Biochemist: How does a helix grip a sheet face that mixes greasy side chains with charged and hydroxyl-bearing ones? That is the problem posed by this signal transduction histidine kinase from Streptosporangiales, possibly just one domain of it.

Target: MQAQEVRAAPAGEPAQVREDGRADLRARLGCLSSSRITVSDPATPVVLPRRAVDGVEAAVHAALANVDRHRPPETRVWLLVEDEEDAATVTVRDDGPGTAEGRIAEAESDGRLGIARSIRGRVRDLGGDTVIVTAPGEGTEIEMRVPR

Starting minibinder: NREILKEFRKILEEFEKELEELEEIIENTDDEDIDSSIYQRLFQIRFILHTIKTALEEATEDEEIYLEDVTLANMKEAKEKMEELRERLKRLQ

Structure prediction before any mutation:
Amino acid sequence: MQAQEVRAAPAGEPAQVREDGRADLRARLGCLSSSRITVSDPATPVVLPRRAVDGVEAAVHAALANVDRHRPPETRVWLLVEDEEDAATVTVRDDGPGTAEGRIAEAESDGRLGIARSIRGRVRDLGGDTVIVTAPGEGTEIEMRVPR
Amino acid sequence: NREILKEFRKILEEFEKELEELEEIIENTDDEDIDSSIYQRLFQIRFILHTIKTALEEATEDEEIYLEDVTLANMKEAKEKMEELRERLKRLQ
């Protein structure tokens, strides 16, 4: 509520389905802001095909569910939404316990990050890429880049 | 008020350049020396600078003054984190 008293009321207009089959990723993800989830997003809408927005939103919820699985109650989450000419990038990072595996492979081979495999699949179906960084005591970072 | 926004944009550009330097150092460092804590620190810097950038893009002439204290705090935090990351990277050398 960096309440510019001038800014009245985005709350009165819910995110709407656009007539051109596109949706606003910023609007969808901005709703996740809370006392424990801090969002940094662009000043303008991030418009993509609706299917891409739906897929990224689902992947973000899966990432958040992974945070909730074993986290202390005070675990913080940062959600970064970046808009580039050719792509949108969404990064979910937490300061929770992380896992034993550094950047990738060992947790996936053990099945402990089945959610990570699901996230990669969703993002790949959109033509995108996923990078996961994690280590014990250093939280988990999941970066999802989706082509425009 | 416009002078303040111009100065903030200039500082942001300088910080973005410093971040690029840190990213280049990391890219030129052996993978076995780079760990998750370095990526965590880099992410926090990216996050703060992106937040500053959005705030400056949203600012209008009528709203500039109200953003000054928050923007100064974020800039201080970004600078401290960049200094800490640079010190961390020097220790890997």
């Amino acid at each position: 509520m960096q309440a510019q008293e001038v800014r009245a009321a985005p709350a009165g207009e819910p995110a709407q389905v656009r007539e051109d089959g596109r949706a606003d990723l910023r609007a969808r993800l901005g709703c996740l802001s809370s006392s424990r989830i801090t969002v940094s997003d662009p000043a303008t809408p991030v418009v993509l095909p609706r299917r891409a927005v739906d897929g990224v939103e689902a992947a973000v919820h899966a990432a958040l569910a992974n945070v909730d699985r074993h986290r202390p109650p005070e675990t913080r989450v940062w959600l970064l939404v970046e808009d580039e000419e050719d792509a949108a990038t969404v990064t979910v990072r937490d300061d929770g316990p992380g896992t034993a595996e550094g950047r990738i492979a060992e947790a996936e081979s053990d099945g402990r990050l089945g959610i990570a495999r699901s996230i990669r699949g969703r993002v790949r179906d959109l033509g995108g890429d996923t990078v996961i960084v994690t280590a014990p005591g250093e939280g988990t970072e999941i970066e999802m880049r989706v082509p425009r | 008020n416009r002078e303040i926004l111009k100065e903030f944009r200039k500082i942001l550009e300088e910080f973005e350049k410093e971040l690029e330097e840190l990213e280049e150092i990391i890219e030129n460092t052996d993978d076995e020396d780079i760990d998750s804590s370095i990526y965590q620190r880099l992410f926090q810097i990216r996050f703060i600078l992106h937040t500053i950038k959005t705030a400056l893009e949203e600012a209008t002439e009528d709203e500039e003054i109200y953003l000054e204290d928050v923007t100064l705090a974020n800039m201080k935090e970004a600078k401290e984190k960049m200094e800490e990351l640079r010190e961390r990277l020097k220790r890997l050398q």

Structural biologist: The binder lays its second helix across that face, setting aromatic rings near target Trp78 and Leu80, with polar contacts on either side. Every structure here, and every gain, loss or tie, is computed rather than measured.

Biochemist: What does p.Phe47Leu/p.His50Arg do to the binder?

Structural biologist: It is far inferior by the score. Phe47 normally rests on target Thr38, Ser40, Trp78 and Leu80, while His50 hydrogen-bonds to target Ser40 and the Val81 backbone. The variant has no reliable pose, and either replacement could be responsible.

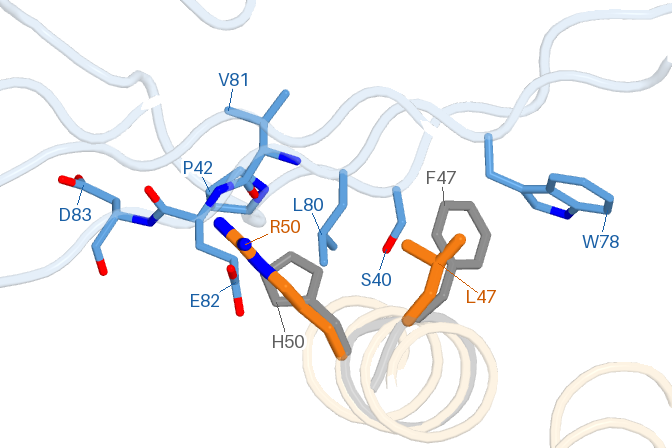
The p.Phe47Leu/p.His50Arg variant is overlaid on the baseline pose near target Ser40, Trp78 and Leu80, with old side chains gray, new ones orange and target residues blue. The close-ups each come from a single predicted structure, whose polar contacts are dashed; the text counts only contacts that most of the models share.

Biochemist: And p.Gln44Lys/p.Phe47Tyr?

Structural biologist: The modelled interaction gets much weaker, and its geometry is uncertain. Gln44 only grazes target Trp78. Tyrosine keeps the ring at 47 but may bury a hydroxyl without a partner, though the lysine could also contribute.

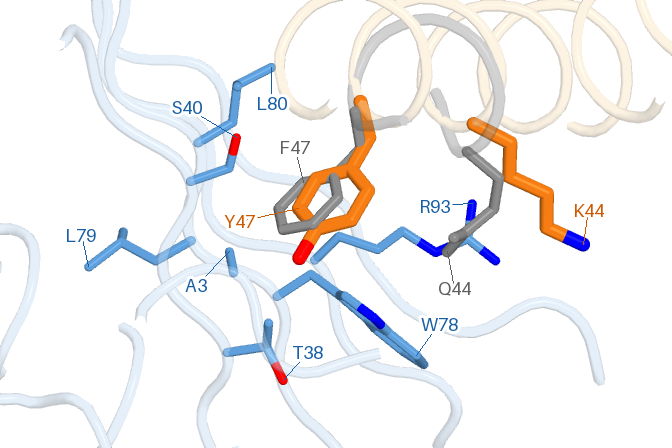
The p.Gln44Lys/p.Phe47Tyr replacements appear with target Thr38, Trp78 and Arg93.

Biochemist: How does p.Phe47Ser/p.Glu57Asp fare?

Structural biologist: It is predicted to be severely damaging, with no dependable placement. Serine probably cannot cover the surface that Phe47 occupies. Glu57, shortened alongside it, merely brushes target Ala43.

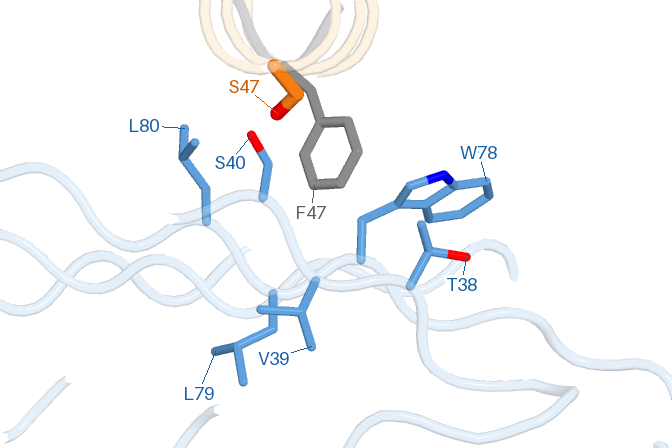
The p.Phe47Ser replacement is overlaid on the baseline pose near target Thr38, Trp78 and Leu80.

Biochemist: What about p.Lys6Glu/p.Gln40Arg?

Structural biologist: The predicted effect is positive, and this becomes the baseline. Like the glutamine, Arg40 lies against target Arg93, but it adds a salt bridge to target Glu138, which plausibly outweighs the neighbouring like charge. Binder Glu57 also settles onto target Ala43. Position 6, in the first helix, makes no lasting contact, although its contribution isn't separated out.

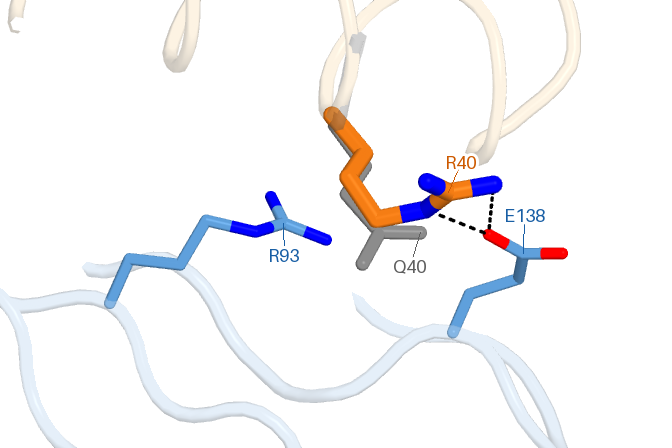
The p.Gln40Arg replacement is shown with target Arg93 and Glu138.

Biochemist: What comes of p.Phe43Arg/p.Tyr66Arg?

Structural biologist: The predicted effect is strongly negative, leaving no trustworthy pose. Phe43 nestles among target Trp78, Leu80, Thr91, Arg93 and Glu141, where arginine would put a positive charge on partly greasy ground. Tyr66 lies in a loop outside the interface, but could matter to the fold.

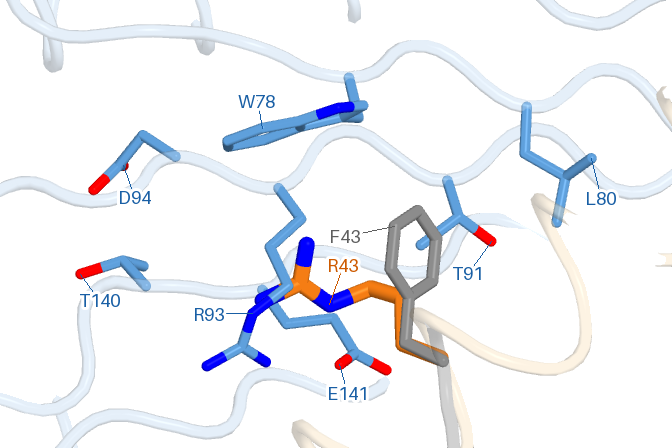
The p.Phe43Arg replacement is overlaid on the baseline pose near target Trp78, Leu80 and Arg93.

Biochemist: And p.Arg46Ile/p.Thr51Val?

Structural biologist: That pair is far inferior by the score, and cannot be placed with confidence. Arg46 forms salt bridges with target Glu82 and Glu143, and Thr51 hydrogen-bonds to target Ser40. Hydrocarbon side chains can do neither job, though which loss matters more is unresolved.

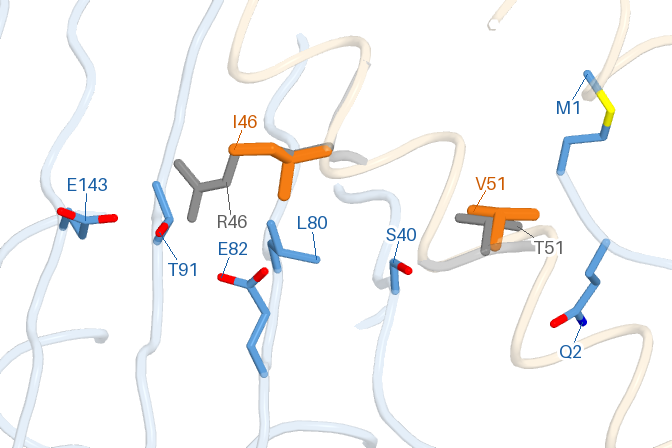
The p.Arg46Ile/p.Thr51Val variant is overlaid on the baseline pose near target Ser40, Glu82 and Glu143.

Biochemist: What happens with p.Glu63Asp/p.Glu77Leu?

Structural biologist: The modelled interaction weakens sharply, and no clear pose emerges. Neither glutamate, in a loop and the third helix respectively, steadily touches the target, so contacts don't explain this.

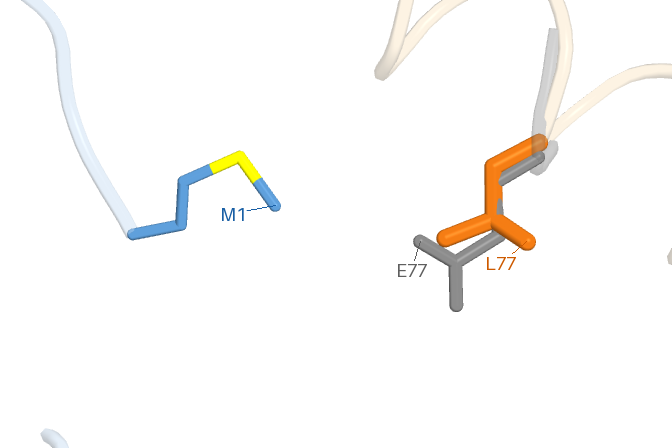
The p.Glu77Leu replacement is overlaid on the baseline pose with target Met1.

Biochemist: How about p.Arg40Tyr/p.Glu63Asn?

Structural biologist: It is inferior by the score. Tyr40 still leans on target Arg93 but loses the salt bridge to target Glu138. Binder Ser36 and Ser37 regain the hydrogen bonds they make to that glutamate in the starting design, while Glu57 leaves target Ala43. This suggests the charge at 40 is useful, though Asn63, outside the interface, may contribute.

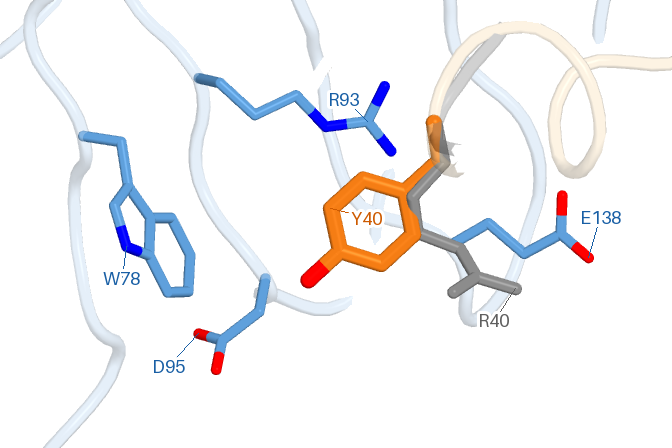
The p.Arg40Tyr replacement is drawn with target Arg93 and Glu138.

Biochemist: What is the result of p.Leu67Ser/p.Val70Thr?

Structural biologist: It is predicted to be tolerated, with no real gain, so the baseline stays. Neither position, around the start of the third helix, holds onto the target. Binder Glu57 loses its contact with target Ala43, which therefore seems dispensable.

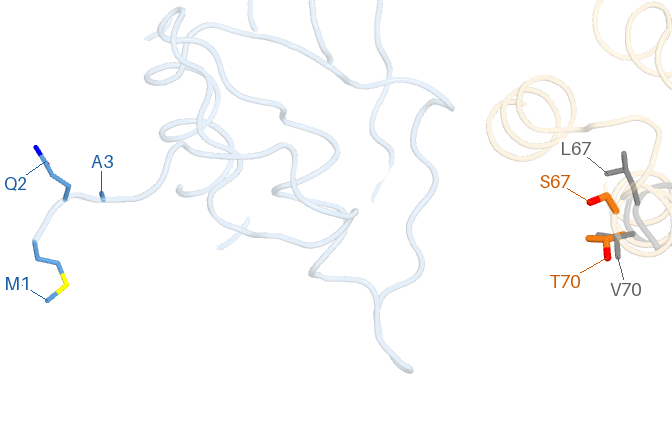
The p.Leu67Ser/p.Val70Thr replacements appear with target Met1, Gln2 and Ala3.

Biochemist: And p.Phe47His/p.Glu63Asp?

Structural biologist: The predicted effect is heavily negative, with the pose unresolved. Histidine offers target Trp78 and Leu80 a smaller, more polar ring. However, Asp63 also appears in an earlier step that fares as badly, so histidine cannot take sole blame.

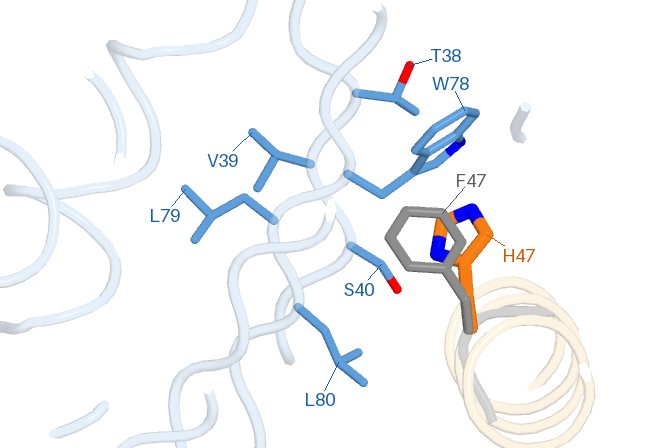
The p.Phe47His replacement is overlaid on the baseline pose near target Ser40, Trp78 and Leu80.

Biochemist: What does p.Ser36Thr/p.Phe47Trp give?

Structural biologist: A much weaker modelled interaction. Trp47 keeps the phenylalanine's partners and adds target Val39 and Leu79, while Thr36 adds target Val133 and Ala135. Yet binder Thr51 loses its hydrogen bonds to target Ser40, and Arg46 comes off target Leu80. Perhaps the extra bulk unseats the helix; touching more residues doesn't guarantee a better fit.

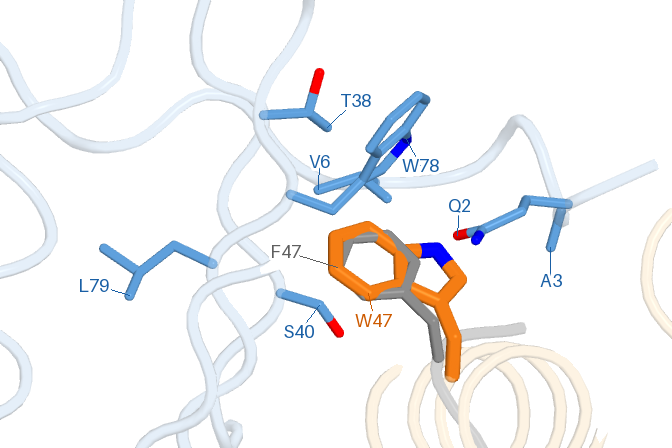
The p.Phe47Trp replacement is shown with target Thr38, Ser40, Trp78 and Leu79.

Biochemist: How does p.Glu57Met/p.Glu58Tyr compare?

Structural biologist: By the score it is far inferior, and its placement is unreliable. Both glutamates meet target Ala43 at the edge of the site. Losing two charges or adding bulk there may hurt, but such modest contacts hardly explain the size of the drop.

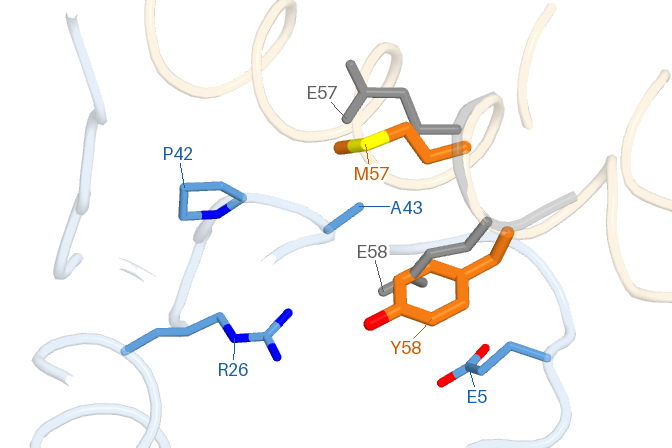
The p.Glu57Met/p.Glu58Tyr variant is overlaid on the baseline pose near target Arg26, Pro42 and Ala43.

Biochemist: And p.Ser36Ala/p.Gln44Phe?

Structural biologist: It is predicted to be advantageous, and is carried forward as the baseline. Gln44 has no steady partner, whereas Phe44 lies against target Trp78 and Arg93, both good neighbours for an aromatic ring. Ala36 keeps the serine's contact with target Glu138 and generally suits a helix. The close approach of like charges between binder Arg40 and target Arg93 also disappears. The new ring is a plausible cause, but neither replacement is seen alone.

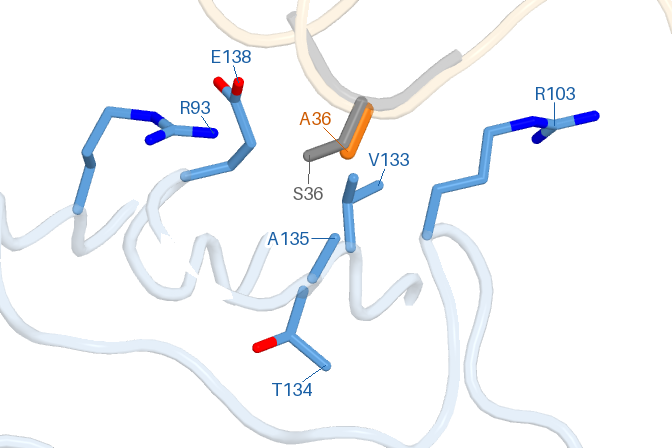
The p.Ser36Ala replacement is drawn with target Val133, Ala135 and Glu138.

Biochemist: What about p.Asn1Ser/p.Lys90Glu?

Structural biologist: The predicted effect is neutral, and the baseline stands. Both positions sit near the binder's ends, without steady target contact before or after.

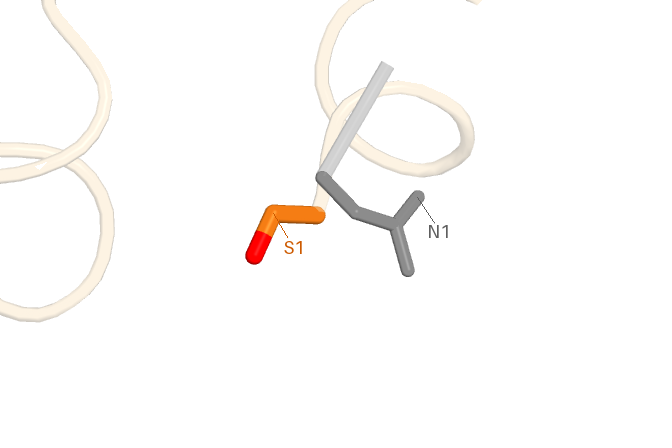
The p.Asn1Ser replacement appears with no target residue close enough to draw.

Biochemist: What follows from p.Tyr39Phe/p.Phe43Leu?

Structural biologist: Severe damage is predicted, with no convincing pose. Tyr39, which rests on target Val133, loses its hydroxyl. Leucine keeps 43 greasy but lacks the flat ring that spans target Trp78, Leu80 and Arg93. Together with the arginine variant, this hints that the ring matters, although both carry a second replacement.

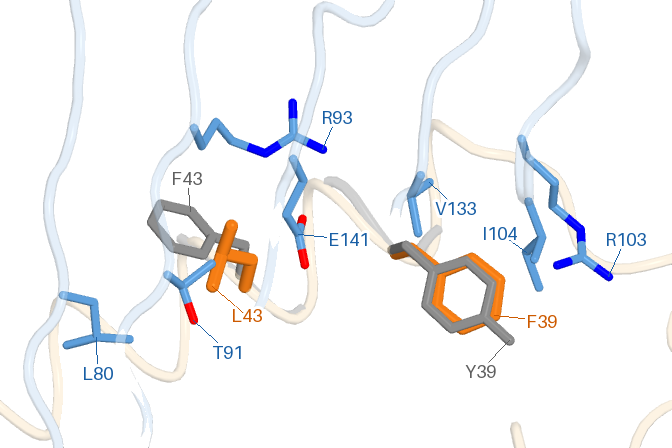
The p.Tyr39Phe/p.Phe43Leu variant is overlaid on the baseline pose near target Leu80, Arg93 and Val133.

Biochemist: And p.Phe47Met/p.Glu61Leu?

Structural biologist: The modelled interaction becomes far weaker, with no well-defined arrangement. Flexible methionine may fill the space beside target Trp78 and Leu80 less well than a rigid ring. Glu61 only skims target Ala43 and Thr44, but its replacement could contribute.

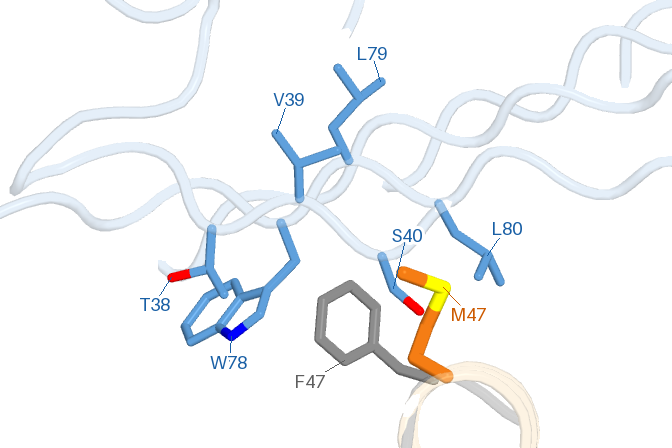
The p.Phe47Met replacement is overlaid on the baseline pose near target Thr38, Trp78 and Leu80.

Biochemist: How does p.Asn1Ser/p.Asp69Arg turn out?

Structural biologist: It is about level by the score, and isn't kept. Neither position engages the target, which may be why reversing the charge at 69, in the third helix, is tolerated.

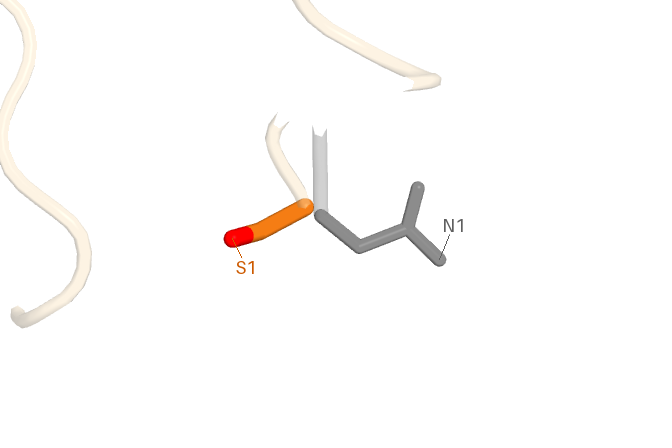
The p.Asn1Ser replacement is shown without any target residue in range.

Biochemist: And p.Ala59Val/p.Lys90Glu?

Structural biologist: The modelled interaction is essentially unchanged, as is the baseline. Position 59 belongs to the binding helix but, like 90, has no lasting target partner with either side chain.

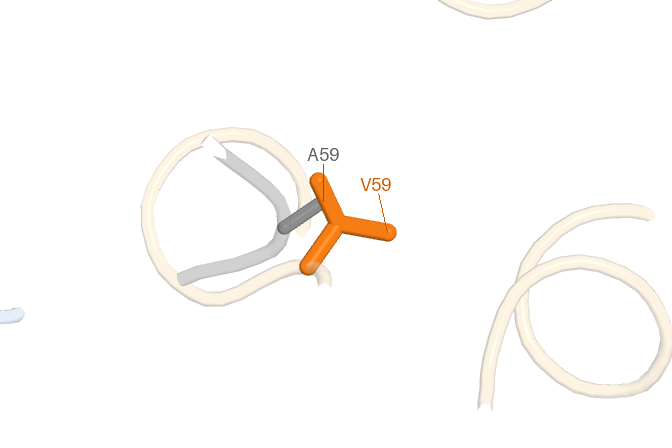
The p.Ala59Val replacement appears with no target residue near enough to include.

Biochemist: Which design is best overall?

Structural biologist: The one carrying p.Lys6Glu/p.Ser36Ala/p.Gln40Arg/p.Gln44Phe. It is far superior to the start by the score, with a confidently predicted interface.

Its sequence: NREILEEFRKILEEFEKELEELEEIIENTDDEDIDASIYRRLFFIRFILHTIKTALEEATEDEEIYLEDVTLANMKEAKEKMEELRERLKRLQ

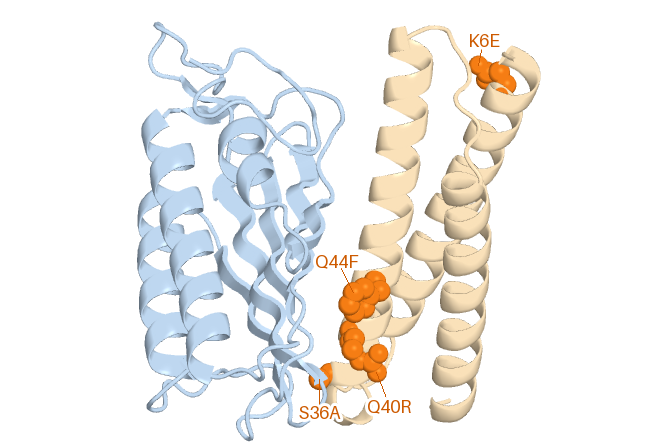
The whole final complex shows the target in pale blue, the binder in pale orange and side chains that differ from the start as orange spheres.

Biochemist: So what does this target want from a binder?

Structural biologist: The predictions favor phenylalanines at binder positions 43, 44 and 47, covering the patch around target Trp78, Leu80 and Arg93. Around them, they favor Arg40 facing target Glu138, Arg46 facing target Glu82 and Glu143, and His50 and Thr51 hydrogen-bonding to target Ser40. Binder Ala36 and Tyr39 hold one end of the interface, Thr54 and Glu58 the other.

Since the replacements come in pairs, individual assignments remain inferences. Still, the predictions argue against smaller, larger or more polar side chains at 47, losing the ring at 43, stripping the polar groups from 46 and 51, and putting bulky, uncharged residues at 57 and 58 together. Positions outside the interface often tolerate change, but the pair at 63 and 77 warns against assuming so.